# Changing an antibody Fv against receptor-type tyrosine-protein phosphatase delta

The target was a fibronectin type-III domain of mouse receptor-type tyrosine-protein phosphatase delta.

Target sequence: QPLNFKAEPESETSILLSWTPPRSDTIASYELVYRDGDQGEEQRITIEPGTSYRLQGLKPNSLYYFRLSARSPQGLGASTAEISARTMQS

Starting Fv, numbered sequentially along each chain: VH: QVQLVQSGAEVKKPGASVKVSCKASGYTFTNFGMHWVRQAPGQGLEWIGYISASSGGTYYNQKFKNRVTMTRDTSTSTAYMELSRLRSEDTAVYYCAREVPGVGKSSPRLDIWGQGTTLTVSS VL: DIQMTQSPSSLSASVGDRVTITCKASQSLRFFGVNYLNWYQQKPGKAPKLLIYAASSLQSGVPSRFSGSGSGTDFTLTISPVQAEDFATYYCQQSYSVLATFGAGTKLELK

The two are predicted to dock like this:
């Protein structure tokens, strides 16, 4: 699973996610799962290999929750612990 | 429109190599992965491998690992698959297929396929 | 590798029939409420065509007589009512791993 997974508010509508890739694994993609607030429906996006991702199109002053998993030839690995961040106020 | 156009049919002898091309148009090539899948006469679909158009990273079916090489040229939006040490059982139609990433409630999936390239391996 | 077991290998039907095709994965394909299972149609001499993704979502341009269901390891493609243009071979495919695997296919033939 990815290590040191972090979420930092970047703007009213974006949050910057960052992590350390798993050692020695070849990773085809990541699956980001996030939701808007406690009751929001979970959304999922496949992102390319890397160490960060800018999630855009979010609501201002809103709390989001995130998990990240790596996708490999063995399938989807264990997801990170859930983390949160709030977009900035307008 | 989104399109994958493959190179033409090939006839090869056992022991030779073949390189099939797959030219993408109508979309940003580096935003999607590419799979190669083959189909022997009368048989089902067999996955050969995957290449990330952006990074060039590859994953091969272990059956082909020592005989297959996948590459891409981002300047021409073209993916390639080379199969070496050909055998008669490599006779098949070879397809490239674009992987669309999953978003929201969707799954990764192969939404656009090339027309196929027929390879005949005979002595 | 994730193995996909598809049944039946072939079946015969008449126009107007309801048919079902099943697909079983060797492990769960579900991740955060999404099933990583797709269905394709292939006619002779043609490339496969995506019909259903995420087990139950209909690809754009695909008629609503096609439907998908199931979750986890067990999935079903249903065609109702069968039309003349539906006689083809159908494949399930998992996308849970980048190492894609397909079912062996189900040939739907005119009775």
């Amino acid at each position: 699973q990815p290590l040191n997974f972090k979420a930092e508010p970047e703007s009213e509508t974006s949050i910057l996610l960052s992590w350390t890739p798993p050692r020695s694994d070849t990773i085809a993609s990541y699956e980001l799962v996030y939701r808007d607030g406690d009751q929001g429906e979970e959304q999922r996006i496949t992102i390319e290999p890397g160490t960060s991702y800018r999630l855009q199109g979010l609501k201002p002053n809103s709390l989001y929750y995130f998990r990240l998993s790596a996708r490999s030839p063995q399938g989807l690995g264990a997801s990170t612990a859930e983390i949160s961040a709030r977009t900035m106020q307008s | 429109q989104v399109q994958l156009v493959q190179s033409g049919a090939e006839v090869k002898k056992p022991g030779a190599s073949v390189k099939v091309s797959c030219k993408a148009s109508g979309y940003t090539f580096t935003n999607f992965g590419m799979h190669w899948v083959r189909q022997a006469p009368g048989q089902g679909l067999e996955w050969i491998g995957y290449i990330s158009a952006s990074s060039g990273g590859t994953y091969y079916n272990q059956k082909f690992k020592n005989r297959v090489t996948m590459t891409r040229d981002t300047s021409t939006s073209t993916a390639y698959m080379e199969l070496s040490r050909l055998r008669s059982e490599d006779t098949a139609v070879y397809y490239c297929a674009r992987e669309v990433p999953g978003v929201g409630k969707s799954s990764p999936r192969l939404d656009i396929w090339g027309q196929g390239t027929t390879l005949t391996v005979s002595s | 590798d994730i193995q996909m077991t598809q049944s039946p290998s072939s079946l015969s039907a008449s126009v107007g029939d309801r048919v079902t095709i099943t697909c079983k994965a060797s492990q769960s394909l579900r991740f955060f409420g999404v099933n990583y299972l797709n269905w394709y149609q292939q006619k002779p001499g043609k490339a496969p065509k995506l019909l259903i993704y995420a087990a139950s979502s209909l690809q754009s341009g695909v008629p609503s007589r096609f439907s998908g269901s199931g979750s986890g390891t067990d999935f079903t493609l249903t065609i109702s009512p069968v039309q003349a243009e539906d006689f083809a071979t159908y494949y399930c495919q998992q996308s849970y791993s980048v190492l894609a695997t397909f079912g062996a296919g189900t040939k739907l033939e005119l009775k």

Every structure and outcome here was a computed prediction, not a laboratory measurement.

## Trial 1: heavy Glu99 to Tyr, heavy Gly102 to Ala

After these changes, the binder was predicted to hold the target far more tightly than the starting design did, and it became the reference. Heavy Tyr99 gave up a salt bridge to target Arg71. Heavy Ala102 kept its backbone hydrogen bonds to target Thr46 and added packing against Arg44. The new methyl group may have helped, but neither change was tested alone.

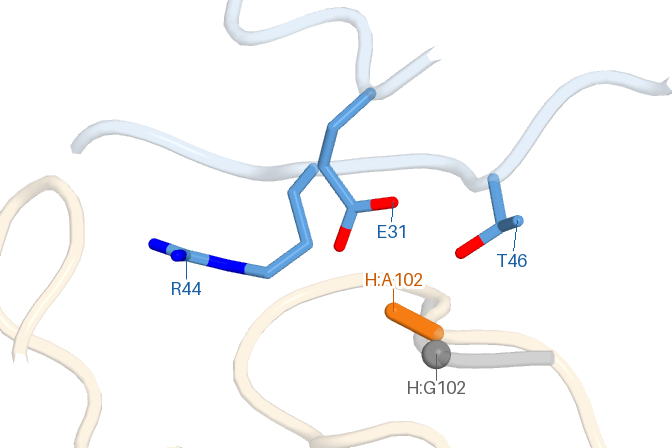
Heavy Gly102 to Ala (old gray, new orange) with target Glu31, Arg44 and Thr46 (blue). Only one of the repeated predictions is pictured each time, with dashes for its possible hydrogen bonds; a bond that most other predictions lack is treated as absent in the text.

## Trial 2: heavy Pro101 to Lys, heavy Gly104 to Leu

Swapping in lysine and leucine left a far weaker predicted binder than the reference, with no reliable pose. Heavy Pro101 had rested against target Thr46, and heavy Gly104 had hydrogen-bonded to target Arg44. The loop may have needed proline's rigidity, glycine's backbone freedom, or both.

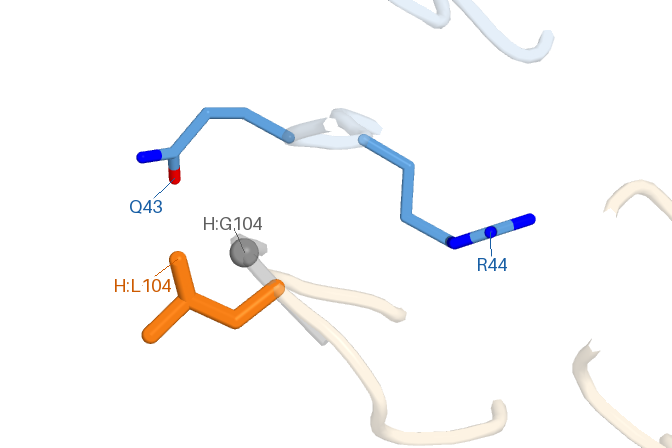
Heavy Gly104 to Leu with target Gln43 and Arg44.

## Trial 3: heavy Tyr59 to Ala, heavy Ala102 to Gly

When these changes were applied, modelled binding weakened greatly. Heavy Ala59 lost the tyrosine's packing against target Ile27 and Ala28 and its hydrogen bond, while heavy Gly102 lost the packing against target Arg44. Both removed nonpolar surface, a plausible cause.

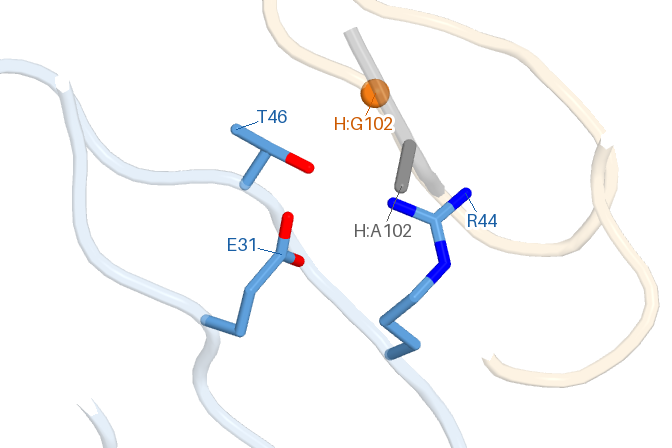
Heavy Ala102 to Gly with target Glu31, Arg44 and Thr46.

## Trial 4: heavy Lys105 to Arg, light Phe32 to Met

With this pair, the binder was expected to hold on more loosely than the reference. Heavy Arg105 preserved the salt bridge to target Glu41. Light Met32 still met target Val33 and Arg67 but lost Ser79, suggesting that a flexible chain covered this patch less well than a flat ring.

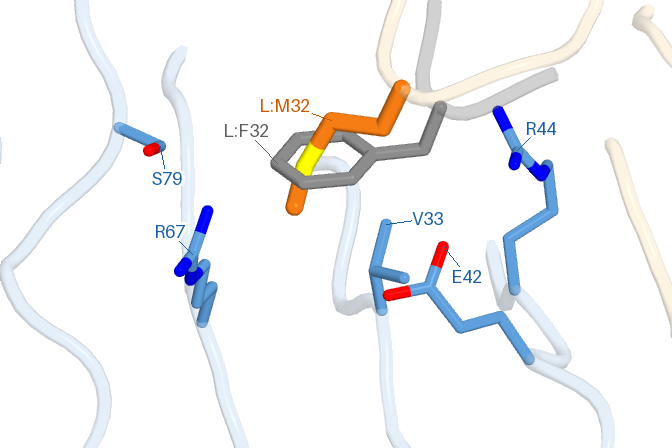
Light Phe32 to Met with target Val33, Arg67 and Ser79.

## Trial 5: heavy Pro108 to Leu, light Gln27 to Ser

Introducing leucine and serine made a much weaker predicted binder. Both original residues had only grazed the target, but contacts with target Arg44 and Leu76 disappeared elsewhere. Heavy Pro108 may have mattered indirectly, by shaping its loop.

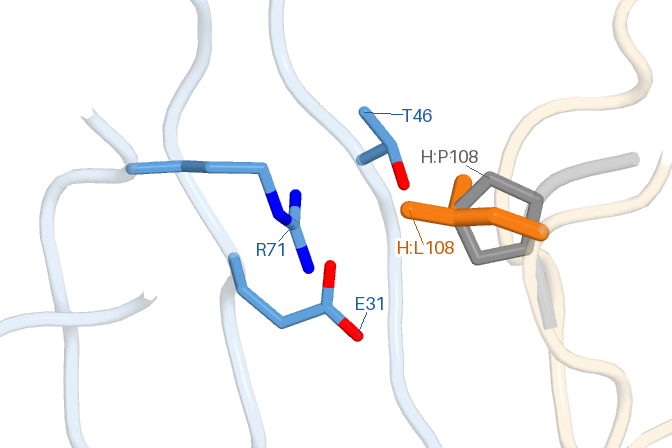
Heavy Pro108 to Leu with target Glu31, Thr46 and Arg71.

## Trial 6: heavy Ser54 to Asn, light Ser97 to Tyr

Once these changes were made, computed binding fell sharply, and the binder could not be placed with confidence. Heavy Ser54 had only brushed target Glu48, whereas light Ser97 had sat against target Pro73, where a bulky ring may not have fitted.

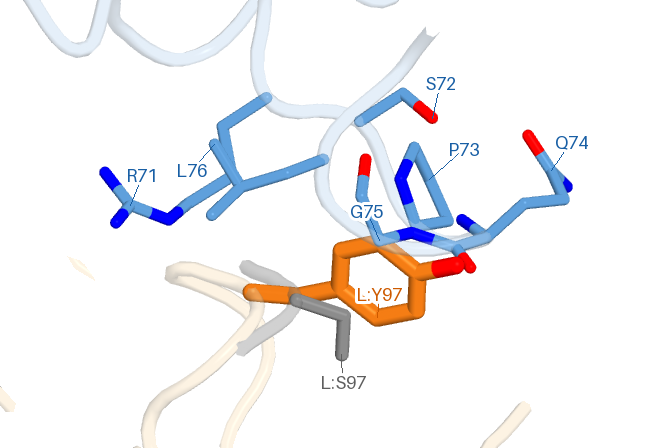
Light Ser97 to Tyr, overlaid on the reference pose, with target Arg71 through Leu76.

## Trial 7: heavy Ser55 to Asn, heavy Ser106 to Gln

After both changes, the modelled binder held on about as tightly as the reference, which was retained. Heavy Asn55 skimmed target Glu48 and Pro49, and heavy Gln106 skimmed target Arg44. Like the serines, these polar side chains apparently contributed little.

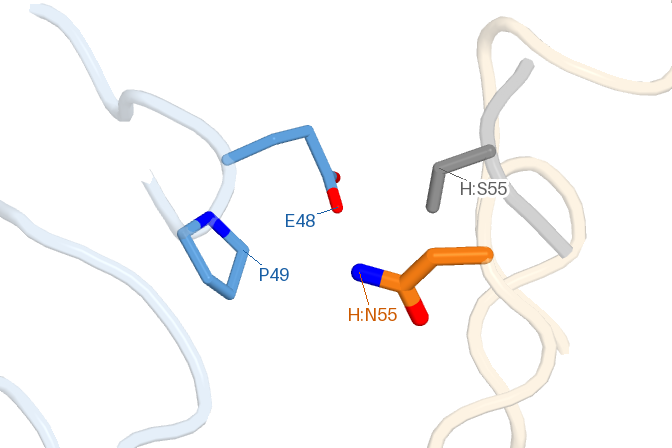
Heavy Ser55 to Asn with target Glu48 and Pro49.

## Trial 8: heavy Tyr99 to Asn, heavy Lys105 to Tyr

Swapping in this pair gave a far weaker predicted binder with an uncertain pose. Heavy Lys105 had formed a salt bridge with target Glu41, which neutral tyrosine could not replace. Heavy Tyr99 had made little contact, although its loss may also have counted.

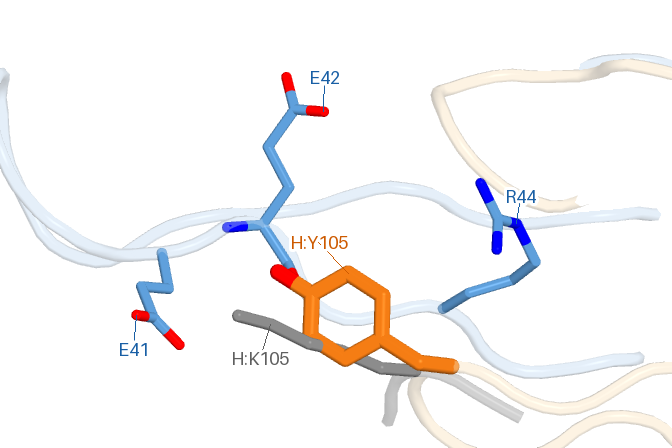
Heavy Lys105 to Tyr with target Glu41, Glu42 and Arg44.

## Trial 9: heavy Gly104 to His, light Tyr36 to Gln

With these changes applied, binding was expected to weaken greatly, and no dependable pose emerged. Light Tyr36 had hydrogen-bonded to target Glu31 and lain against Glu31, Arg44 and Leu76, a double role that glutamine probably could not fill. Replacing heavy Gly104 may also have disturbed its backbone pairing with target Arg44.

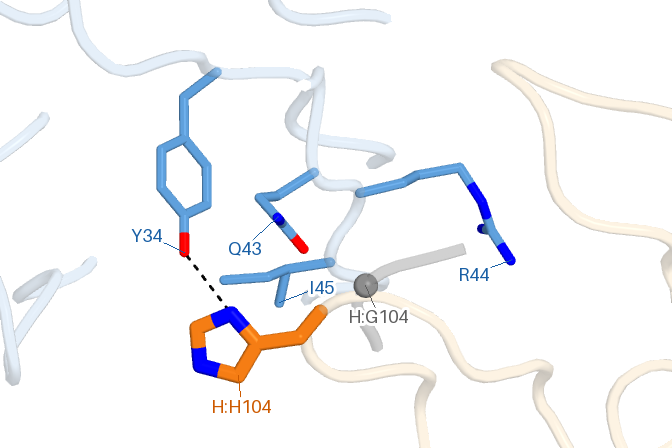
Heavy Gly104 to His with target Gln43, Arg44 and Ile45.

## Trial 10: heavy Ala102 to Gly, light Phe32 to Asn

After these changes, the predicted hold was far looser than the reference's, and the pose was unresolved. Heavy Ala102 had packed against target Arg44, and light Phe32 against target Val33, Arg67 and Ser79. Glycine and a small polar amide presumably offered too little packing surface.

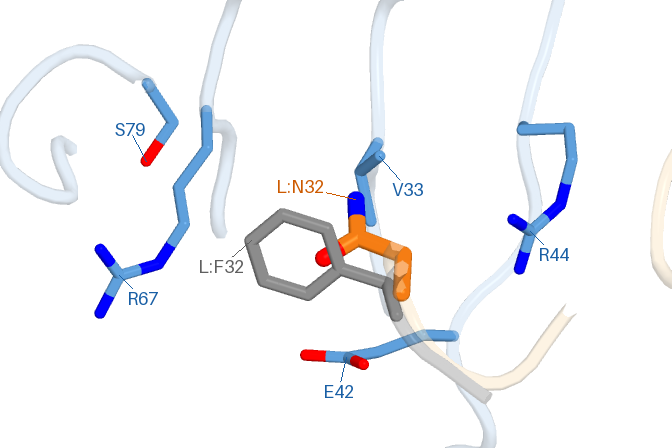
Light Phe32 to Asn, overlaid on the reference pose, with target Val33, Arg67 and Ser79.

## Trial 11: heavy Ser52 to Ala, heavy Val103 to Thr

Bringing in alanine and threonine produced a stronger predicted binder, which became the reference. Heavy Ala52 lost the serine's hydrogen bond to target Glu48, but the backbone of heavy Ala53, Ser54 and Ser55 now bonded to that residue. Removing the hydroxyl may have let the carboxylate settle against the loop's amides. Heavy Thr103, like valine, only grazed target Arg44, though its effect was not isolated.

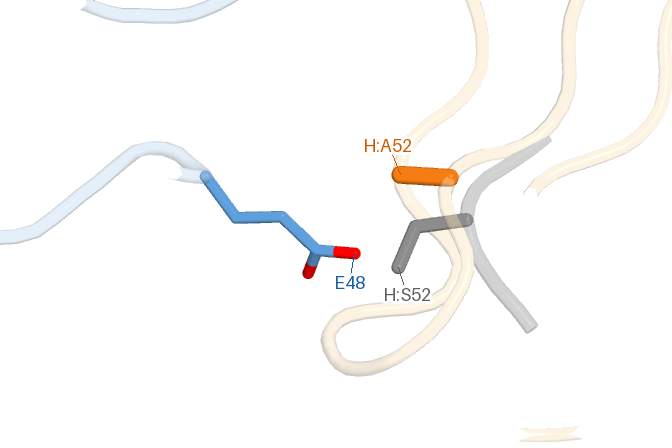
Heavy Ser52 to Ala with target Glu48.

## Trial 12: heavy Tyr59 to Phe, light Gly33 to Ser

When this pair was applied, modelled binding strengthened, and both changes entered the reference. Heavy Phe59 lost a hydrogen bond to the backbone of target Ile27 but packed across Thr26, Ile27 and Ala28, suggesting that the ring mattered more than the hydroxyl. Light Ser33 added hydrogen bonds to target Glu42, where glycine had made no lasting contact. Either change could have supplied the gain.

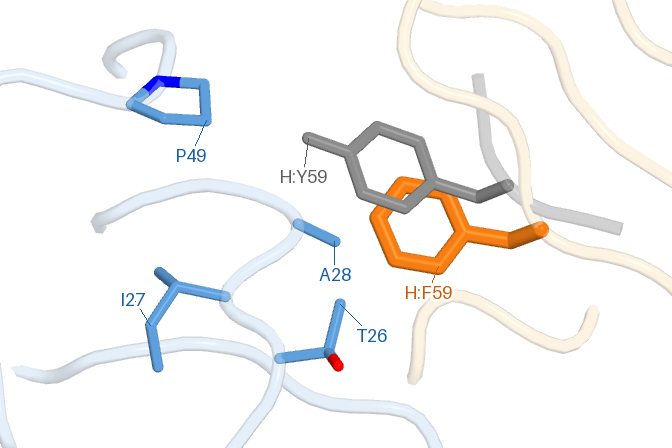
Heavy Tyr59 to Phe with target Thr26, Ile27 and Ala28.

## Trial 13: heavy Ser54 to Gly, heavy Arg109 to Ser

Following these changes, the binder was predicted to hold about as tightly as the reference, so neither was kept. Heavy Gly54 retained its backbone bond to target Glu48, while its neighbors lost theirs. A new hydrogen bond from light Tyr36 to target Arg44 may have compensated. Heavy position 109 had no stable contact either way.

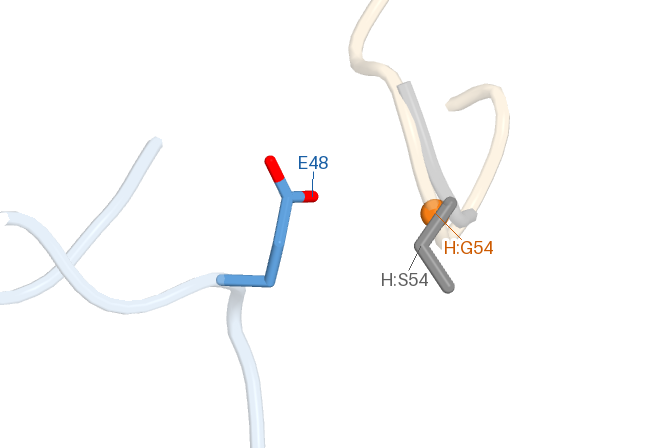
Heavy Ser54 to Gly with target Glu48.

## Trial 14: heavy Ser106 to Tyr, light Tyr96 to Glu

Swapping in tyrosine and glutamate left a much weaker computed binder. Light Glu96 still lay against target Gly75 and Leu76 but lost the backbone pairing with Leu76, and a charge probably suited this nonpolar patch poorly. Heavy Tyr106, like serine, scarcely reached target Arg44.

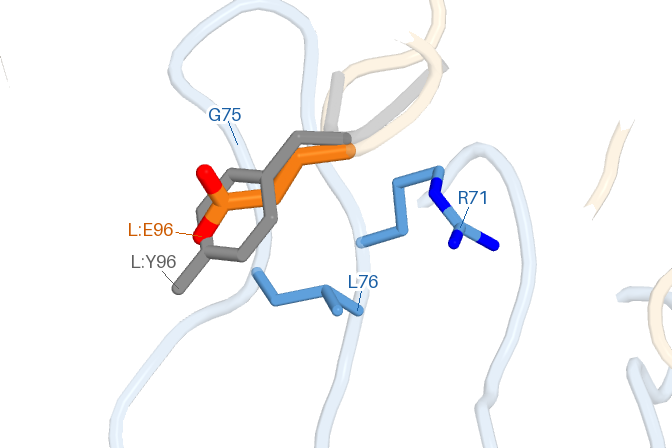
Light Tyr96 to Glu with target Arg71, Gly75 and Leu76.

## Trial 15: heavy Ser54 to Tyr, light Tyr36 to Gly

Under these changes, predicted binding weakened severely, leaving no trustworthy pose. Light Gly36 lacked the side chain that had engaged target Glu31, Arg44 and Leu76, a likely cost. Heavy Tyr54 might also have disturbed the loop at target Glu48.

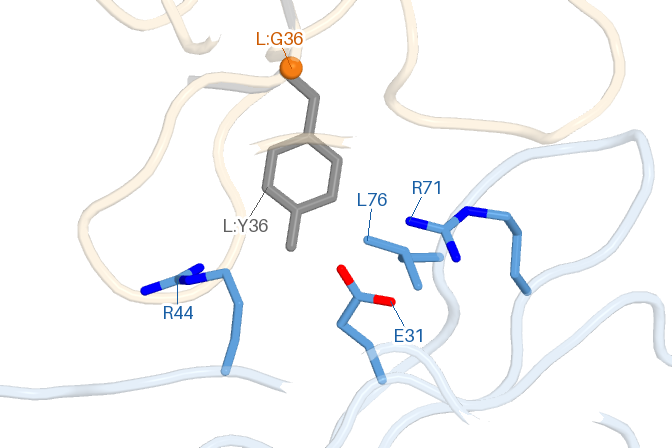
Light Tyr36 to Gly, overlaid on the reference pose, with target Glu31, Arg44 and Leu76.

## Trial 16: light Phe32 to Tyr, light Ser33 to Asp

After these neighboring changes, the modelled hold was looser than the reference's. Light Tyr32 gained a hydrogen bond to target Ser79 but stopped packing against Arg67 and Ser79. Light Asp33 traded hydrogen bonds to target Glu42 for a salt bridge with Arg44. The new polar contacts apparently did not repay those losses.

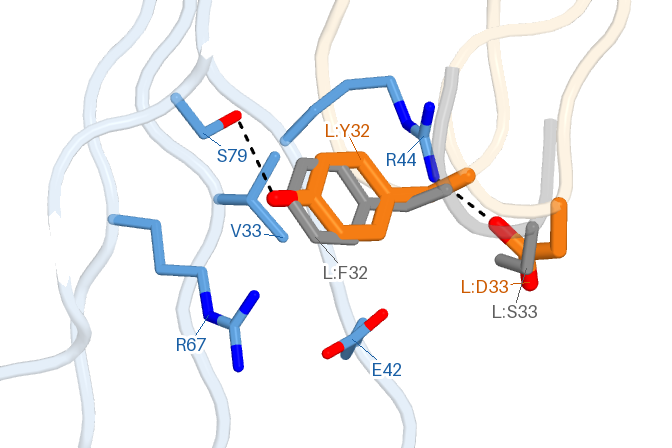
Light Phe32 to Tyr and Ser33 to Asp with target Glu42, Arg44, Arg67 and Ser79.

## Trial 17: heavy Thr103 to Trp, heavy Pro108 to Glu

Introducing tryptophan and glutamate gave a weaker predicted binder. Heavy Trp103 gained packing against target Ile45, and heavy Glu108 gained a hydrogen bond to target Thr46 and a salt bridge to Arg71. However, the new carboxylate lay close to target Glu31. Repulsion, or the loss of proline's constraint, may have outweighed the gains.

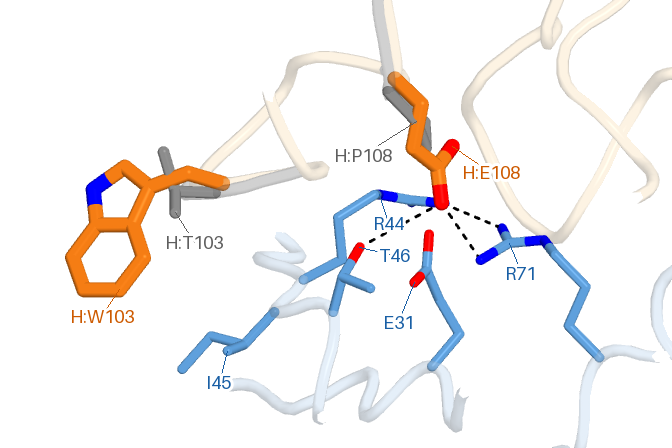
Heavy Thr103 to Trp and Pro108 to Glu with target Glu31, Ile45, Thr46 and Arg71.

## The final design and what the target favored

The best design came from trial 12 and was predicted to bind far better than the start. It carried heavy Ser52 to Ala, Tyr59 to Phe, Glu99 to Tyr, Gly102 to Ala and Val103 to Thr, plus light Gly33 to Ser.

Final sequence: VH: QVQLVQSGAEVKKPGASVKVSCKASGYTFTNFGMHWVRQAPGQGLEWIGYIAASSGGTFYNQKFKNRVTMTRDTSTSTAYMELSRLRSEDTAVYYCARYVPATGKSSPRLDIWGQGTTLTVSS VL: DIQMTQSPSSLSASVGDRVTITCKASQSLRFFSVNYLNWYQQKPGKAPKLLIYAASSLQSGVPSRFSGSGSGTDFTLTISPVQAEDFATYYCQQSYSVLATFGAGTKLELK

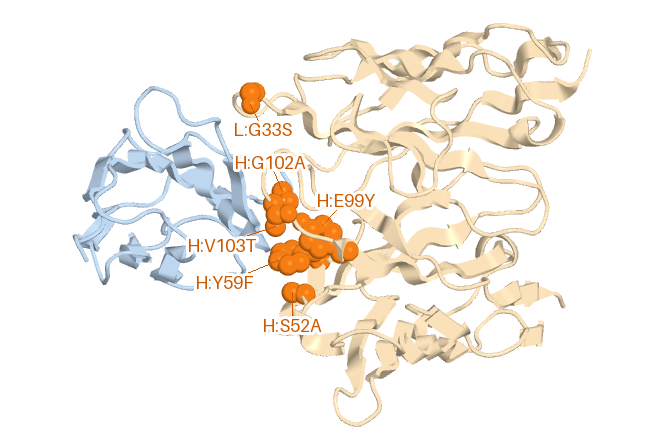
The final complex, with the target pale blue, the binder pale orange and changed side chains as orange spheres.

Because changes came in pairs, preferences at single positions remained inferences. In the heavy chain, the predictions favored small Ala102 and Gly104 pairing with the target strand at Thr46 and Arg44, prolines at 101 and 108, and a positive charge at 105 facing target Glu41. They also favored a ring at heavy 59 against target Thr26 through Ala28, and alanine at heavy 52 beside target Glu48.

In the light chain, they favored aromatic packing: Phe32 against target Val33 and Arg67, Tyr36 against target Glu31 and Arg44, and Tyr96 against target Gly75 and Leu76. Small serines suited light 33 and 97, beside target Glu42 and Pro73. Light Phe31 and Val98 also carried the interface but were never varied.

The predictions disfavored pairs that removed those rings, put bulk at heavy 104 or light 97, replaced the prolines, or set acidic side chains near the target's glutamates, even when a new salt bridge formed.